# Side-chain replacements in a minibinder against an HxlR-type protein

The target was a bacterial HTH hxlR-type domain-containing protein.

Target sequence: MSECKSPVSTALSLIGGKWKIAIIYNLRLEPVRFGELKRILAPITQQMLTKQLREMERDCLINRKVYEVIPPKVEYSLTDFGQSFMPVMESLCKWSTENKELMQSISKDSRVG

Starting binder sequence: MTFEELYKEARKELEEKIKKVSNKELAEKIFESQFSKLEKKLKKNGFKLDDDELAILITQFFADFEEIIAKIINV

Here is the predicted structure of the unmutated complex.
Amino acid sequence: MSECKSPVSTALSLIGGKWKIAIIYNLRLEPVRFGELKRILAPITQQMLTKQLREMERDCLINRKVYEVIPPKVEYSLTDFGQSFMPVMESLCKWSTENKELMQSISKDSRVG
Amino acid sequence: MTFEELYKEARKELEEKIKKVSNKELAEKIFESQFSKLEKKLKKNGFKLDDDELAILITQFFADFEEIIAKIINV
């Protein structure tokens, strides 16, 4: 019997990991160039950024636009689907903010300094 | 060497090295190394890419990587 994933589990398979939520956040207001995304998301490698962006494009979360000008220009932007995640991100941000001290305490204690 | 010749050489070397591994994580490390090598060779041969040209190049090289992986691992 195939595993029946919950709607939340399905969503996490789509936007999960260290980088995809951060990419969505940085594309929320305007298109962004590859080099700028790499600088904002340091220390992400070129390989990792390319992997994330290609997966997100396949998953219809972002658009990649290559302007045929000299010199060439490449921008990434959210699709309507990608943009629809923003209320969810806002809720996660609120939850994290409301629990900030506990979450910071958990991180520090697990490292034992 | 021309840009096209440098790219073909890099793609060939990528494929040869990836055939020797069966782990996707190791294959991704090989991709990163081989792309860095291609960047260095392009610079050495007088080809300087700006960020947008680099984005086009790395996306193309990554697409080739995915094709190689699909051939080797899914067969």

All structures and changes in binding were computed predictions, not measurements.

## I56V

With I56V in place, the target was predicted to be engaged less well than by the starting design, which remained the baseline. Binder I56, in helix 3, had rested against target P72 and V74. The variant could not be placed reliably, but valine, one carbon smaller, may have covered this nonpolar patch less fully.

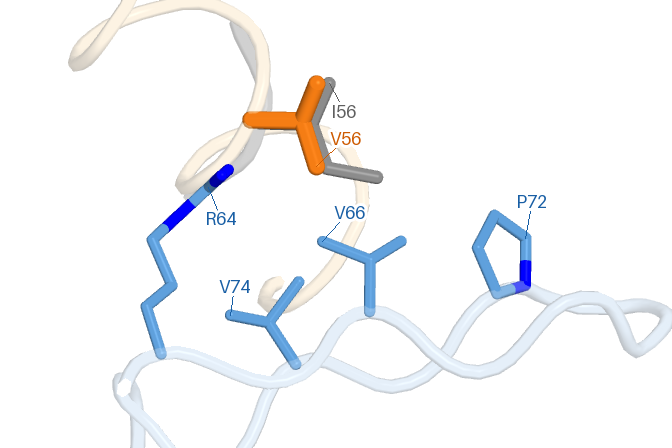
I56V beside target R64, V66, P72 and V74, with the old side chain gray, the new one orange and target residues blue. In every panel, a dashed line is a polar contact in that particular model; only those that persist from model to model count as bonds in the text.

## F31D

Of the baseline and the F31D variant, the better predicted binder was the baseline. The ring of binder F31, in helix 2, had lain against target Q47. Aspartate offers no comparable surface, a plausible cost, although its own contacts were uncertain.

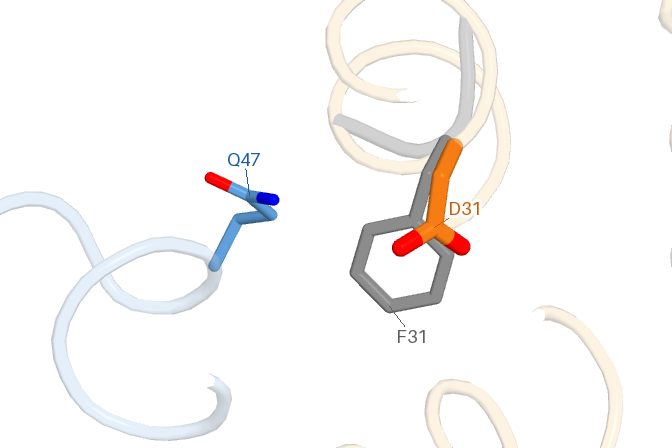
F31D near target Q47, superimposed on the baseline pose.

## E28W/D52F/A55S

Modelled with the target, the E28W/D52F/A55S variant seemed a weaker binder than the baseline. Binder E28 (helix 2) and D52 (helix 3) had formed salt bridges with target K51 and R33, respectively, while binder A55 (helix 3) touched target F34. Neutral aromatic residues cannot form those bridges, but no dependable complex emerged and no single replacement could be blamed.

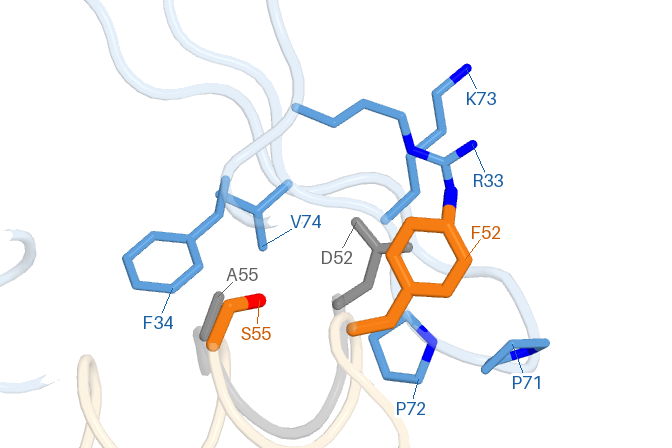
D52F and A55S with target R33, F34 and P71 to V74.

## E39S

On introducing E39S, predicted affinity fell below the baseline. Binder E39, in helix 2, had been hydrogen-bonded to target Q46. Serine may have been too short to reach that amide, though the variant's position was unresolved.

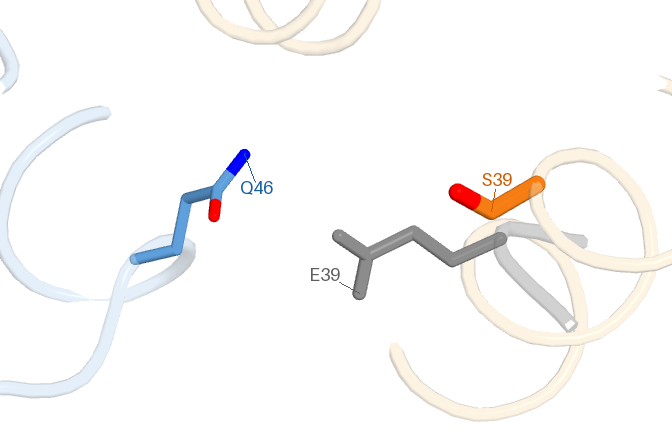
E39S beside target Q46.

## E39I/A55L/F62I

With E39I/A55L/F62I in place, modelled engagement was poorer than for the baseline. Isoleucine could not reproduce the hydrogen bond from binder E39 to target Q46, and leucine enlarged the residue facing target F34. Helix 3 also lost the F62 ring, which had covered target T50, K51 and R54. The binding geometry was uncertain and these effects were inseparable.

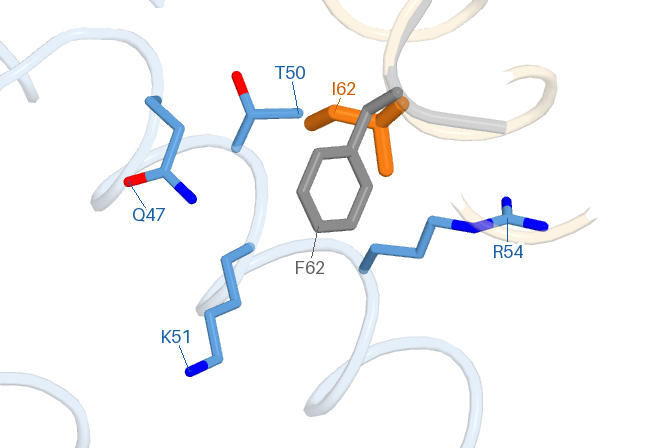
F62I with target Q47, T50, K51 and R54, overlaid on the baseline pose.

## F35I

Between the baseline and the F35I variant, the prediction favored the baseline. Binder F35, in helix 2, had only grazed target Q46, and the variant had no reliable placement, so the contacts did not explain the loss.

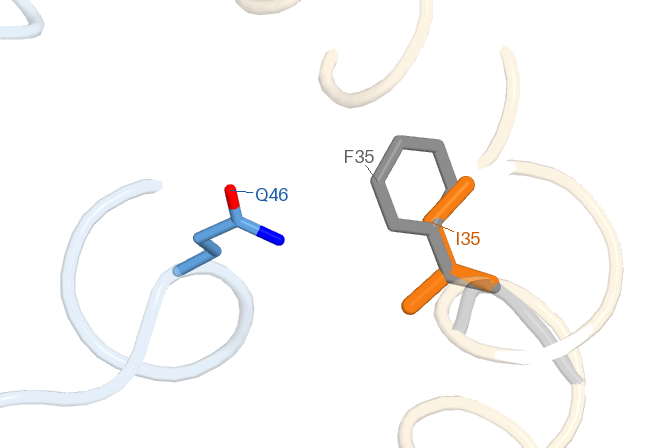
F35I near target Q46, superimposed on the baseline pose.

## E28Q/D52Y/L54S

The modelled E28Q/D52Y/L54S variant appeared to bind more weakly than the baseline. It removed the charges paired with target K51 and R33, along with a helix 3 leucine that had brushed target Q46. Lost charge pairing was again a possible cause, but it was not isolated and the new contacts were unclear.

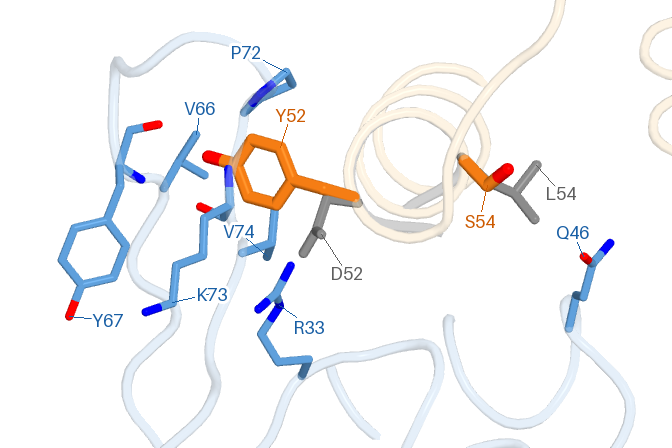
D52Y and L54S near target R33, Q46 and P72 to V74, overlaid on the baseline pose.

## F31Q

After F31Q, predicted affinity was lower than that of the baseline. Binder F31 again gave up its ring beside target Q47, and no trustworthy arrangement was found. Because glutamine is neutral, loss of the ring accounted for both replacements here better than aspartate's charge did.

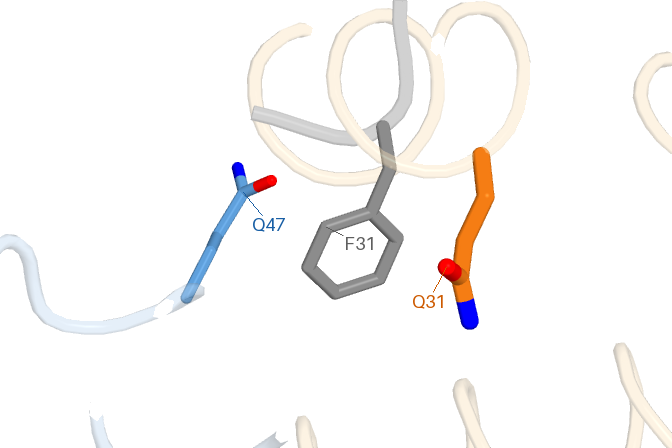
F31Q beside target Q47.

## E32I

With E32I in place, the target was expected to be held less well than by the baseline. Binder E32, in helix 2, had leaned against target Q47. A branched hydrocarbon may have suited this polar neighbor poorly, although the variant's contacts could not be established.

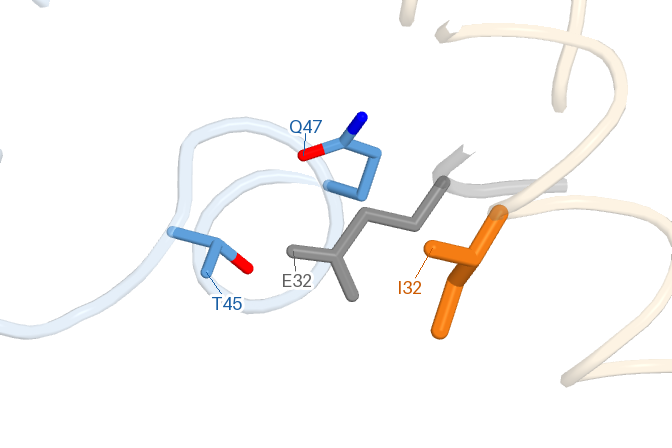
E32I with target T45 and Q47.

## A55L

Of the baseline and the A55L variant, the baseline was computed to bind better. Binder A55 had sat against target F34. Leucine's branched shape may have fitted poorly there, but without a credible complex this did not show that every larger residue was excluded.

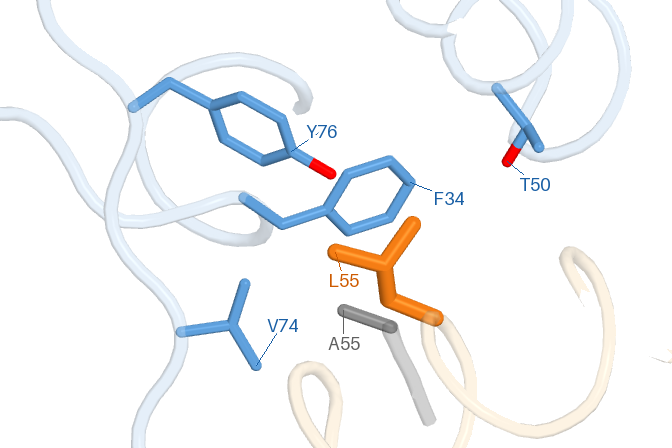
A55L among target F34, T50, V74 and Y76.

## E32D

Modelled in complex, the E32D variant seemed a stronger binder than the baseline. Binder D32 stayed against target Q47 and added a backbone hydrogen bond to it. Binder L54 and A55 also gained packing against target Q46 and V74, respectively, suggesting that the shorter acid allowed a closer fit. E32D was carried forward.

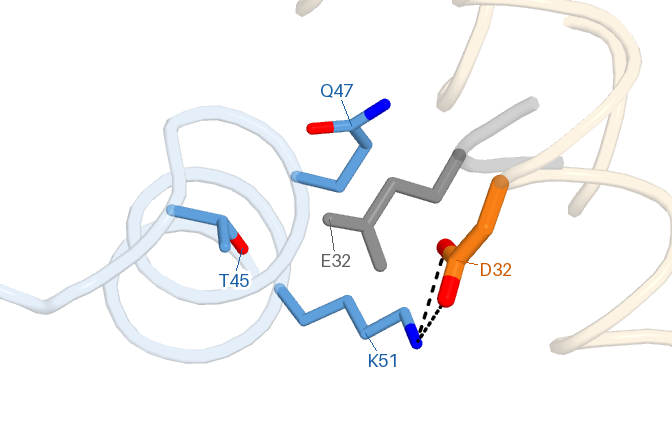
E32D with target T45, Q47 and K51.

## F35L/D52E/I58T

On adding F35L/D52E/I58T, predicted affinity dropped far below the new baseline. Besides pairing with target R33, binder D52 had contacted target P72 and K73 and hydrogen-bonded to the V74 backbone. Binder I58, in helix 3, had packed against target Q46, Q47 and T50, whereas binder F35 only skimmed those glutamines. The longer acid or reduced nonpolar bulk could have mattered, but the variant's placement was doubtful and the causes were confounded.

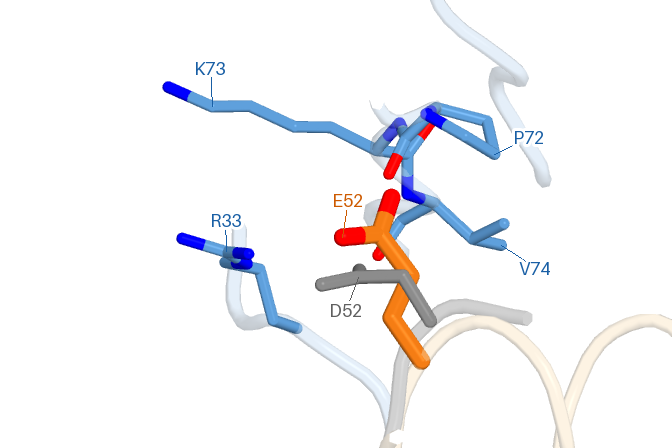
D52E with target R33 and P72 to V74, superimposed on the baseline pose.

## I56V in the E32D background

With I56V in place, predicted engagement was far worse than for the baseline. Binder I56 now touched target V66 as well as P72 and V74. Valine again gave no well-defined complex, consistent with this patch needing isoleucine's extra reach.

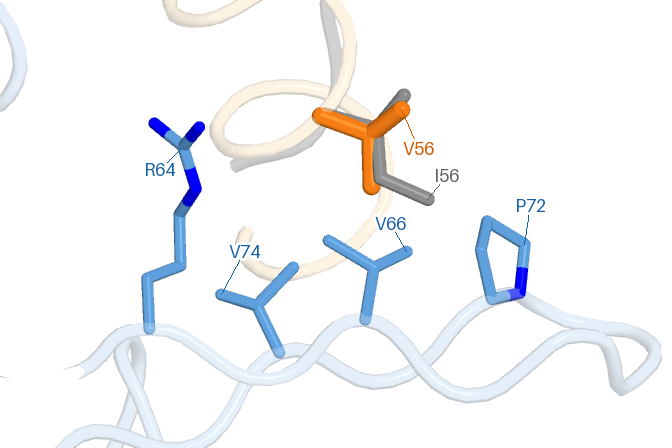
I56V with target R64, V66, P72 and V74.

## F31Q in the E32D background

Between the baseline and the F31Q variant, the baseline was by far the better predicted binder. Binder F31 had still lain against target Q47, and the glutamine's contacts were indeterminate. E32D evidently did not make the ring dispensable.

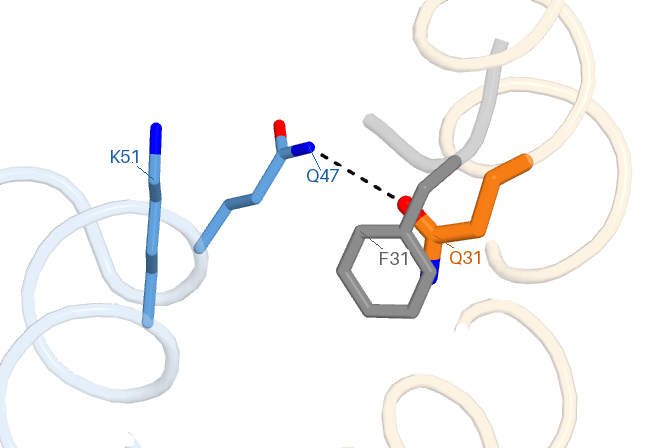
F31Q with target Q47 and K51.

## S36D

The modelled S36D variant appeared to bind far more strongly than the baseline. At this helix 2 position, both serine and aspartate hydrogen-bonded to target Q47, so the contacts alone did not explain the gain. A carboxylate may have been a better acceptor, or complemented the generally basic site. S36D joined E32D in the baseline.

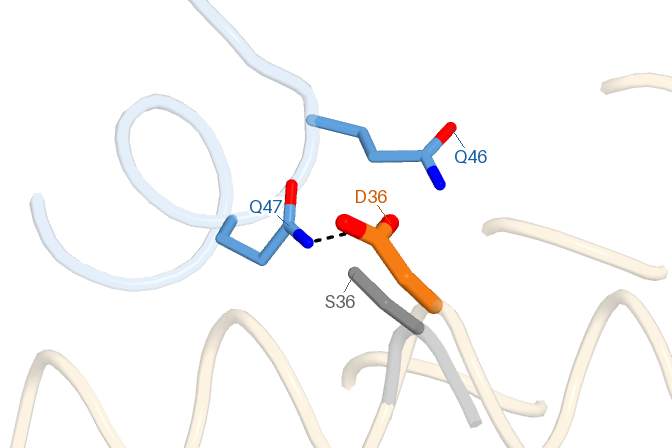
S36D beside target Q46 and Q47.

## E66K

Following E66K, predicted affinity fell sharply from the baseline. Binder E66, in helix 3, had formed salt bridges with target R54 and R58. Lysine probably turned that attraction into repulsion, although no reliable structure was obtained.

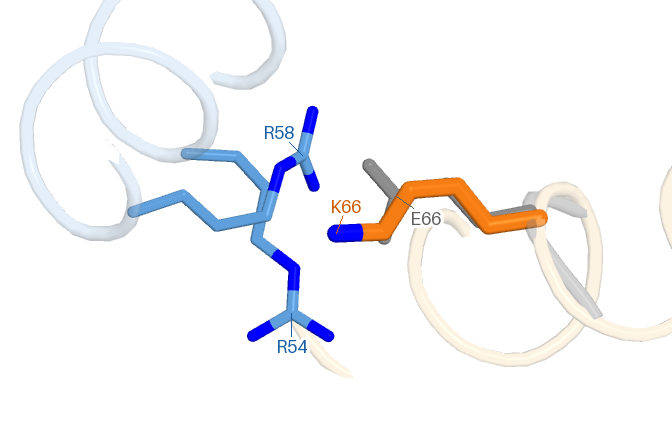
E66K with target R54 and R58, overlaid on the baseline pose.

## D36Q

With D36Q in place, the target was predicted to be engaged far less well than by the baseline. Binder D36 had hydrogen-bonded to target Q47; the variant's contacts were uncertain. Serine and glutamine can both form hydrogen bonds, so aspartate's advantage plausibly came from carrying a negative charge on a short side chain.

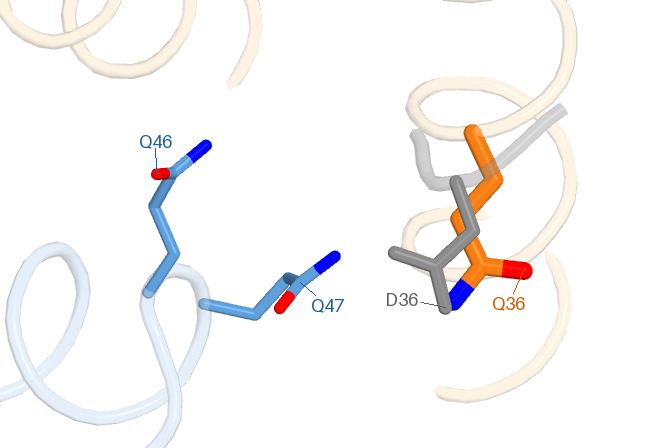
D36Q beside target Q46 and Q47.

## D50F/A55H/T59E

Of the baseline and the D50F/A55H/T59E variant, the better predicted binder was the variant. Binder H55 kept alanine's contacts with target F34 and V74, and added packing and hydrogen bonds with target T50 and Y76. Leucine's side chain could not have bonded to those hydroxyls. In helix 3, binder T59 had merely touched target R64, whereas E59 formed a salt bridge with it, a hydrogen bond to target Y76 and a backbone hydrogen bond to target R54. Binder loop residue D50 had scarcely reached target P71, and F50 made no consistent contact.

Elsewhere, binder D51 gained a salt bridge with target K38, and binder E53 met target P71. Binder E28 lost its packing against target K51, while target Q47 lost its packing with binder F31 and the backbone hydrogen bond from D32. The new polar network may have outweighed these losses, but no replacement was tested alone. All three were carried forward.

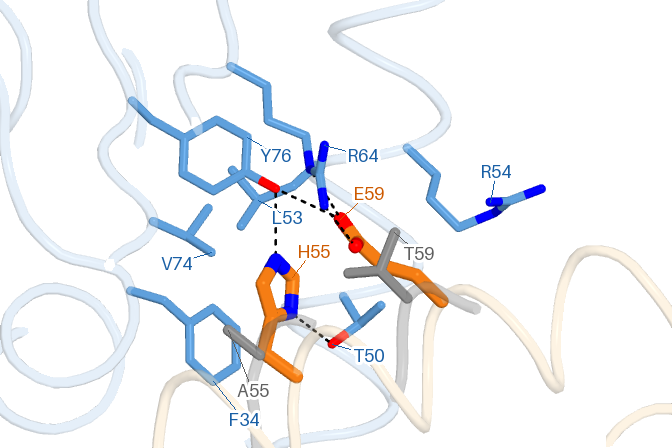
A55H and T59E among target F34, T50, R54, R64, V74 and Y76.

## E39A/D52S/I58L

Modelled with the target, the E39A/D52S/I58L variant seemed a far weaker binder than the baseline. Binder A39 lacked the hydrogen bond to target Q46. Binder S52 exchanged the salt bridge with target R33 and packing against K73 and V74 for a hydrogen bond to the target P72 backbone. Binder L58 kept isoleucine's partners. Binder D51 gained a backbone hydrogen bond to target Q46, while binder H55 lost packing against target Y76. Removal of the acids was a likely, though unisolated, cause, and the baseline was retained.

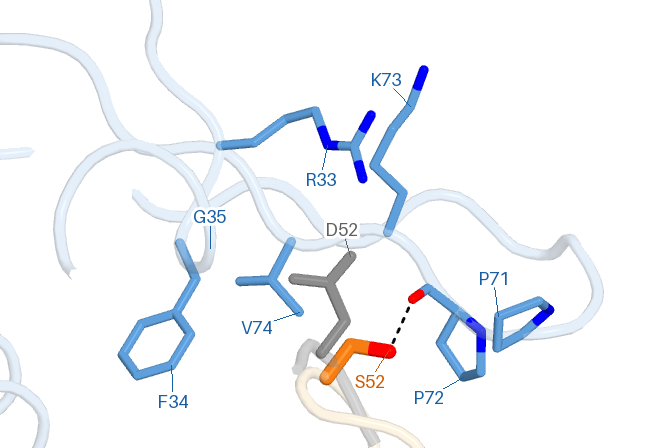
D52S with target R33, F34, G35 and P71 to V74.

## Final design and target preferences

The best design carried E32D/S36D/D50F/A55H/T59E. It was predicted to bind far better than the starting design, with a confidently modelled interface.

Final binder sequence: MTFEELYKEARKELEEKIKKVSNKELAEKIFDSQFDKLEKKLKKNGFKLFDDELHILIEQFFADFEEIIAKIINV

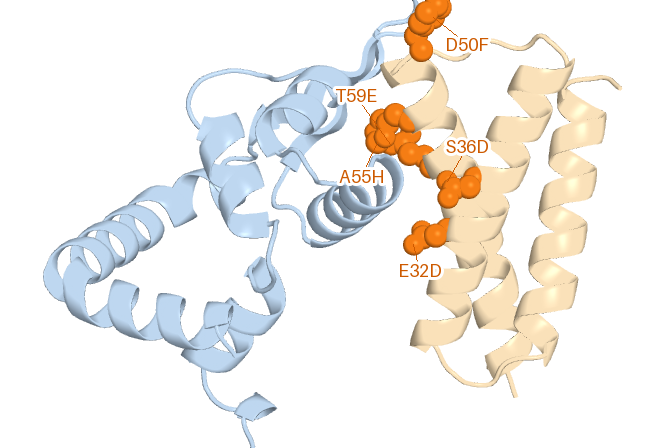
The final complex, with the target pale blue, the binder pale orange and side chains differing from the start as orange spheres.

The predictions favored an acidic binder face against this basic site. Binder E28 paired with target K51, D51 with K38 and R39, D52 with R33, E59 with R64, and E66 with R54 and R58. Near target Q46 and Q47, single replacements supported aspartate at binder position 32 and especially 36, and glutamate at 39.

Among these charges, the favored helix 3 supplied nonpolar bulk: I56 against target P72 and V74, I58 against target Q46, Q47 and T50, and F62 against target T50, K51 and R54. At binder position 55, a polar ring appeared to suit target T50 and Y76, although the evidence for H55, like that for E28, D52, I58, E59 and F62, came from combined replacements.

The predictions argued against reversing the binder's charge at 66, shortening I56 or E39, and placing isoleucine at 32 or leucine at 55. They also favored keeping binder F31 and F35, whose limited target contacts were a poor guide to their apparent value.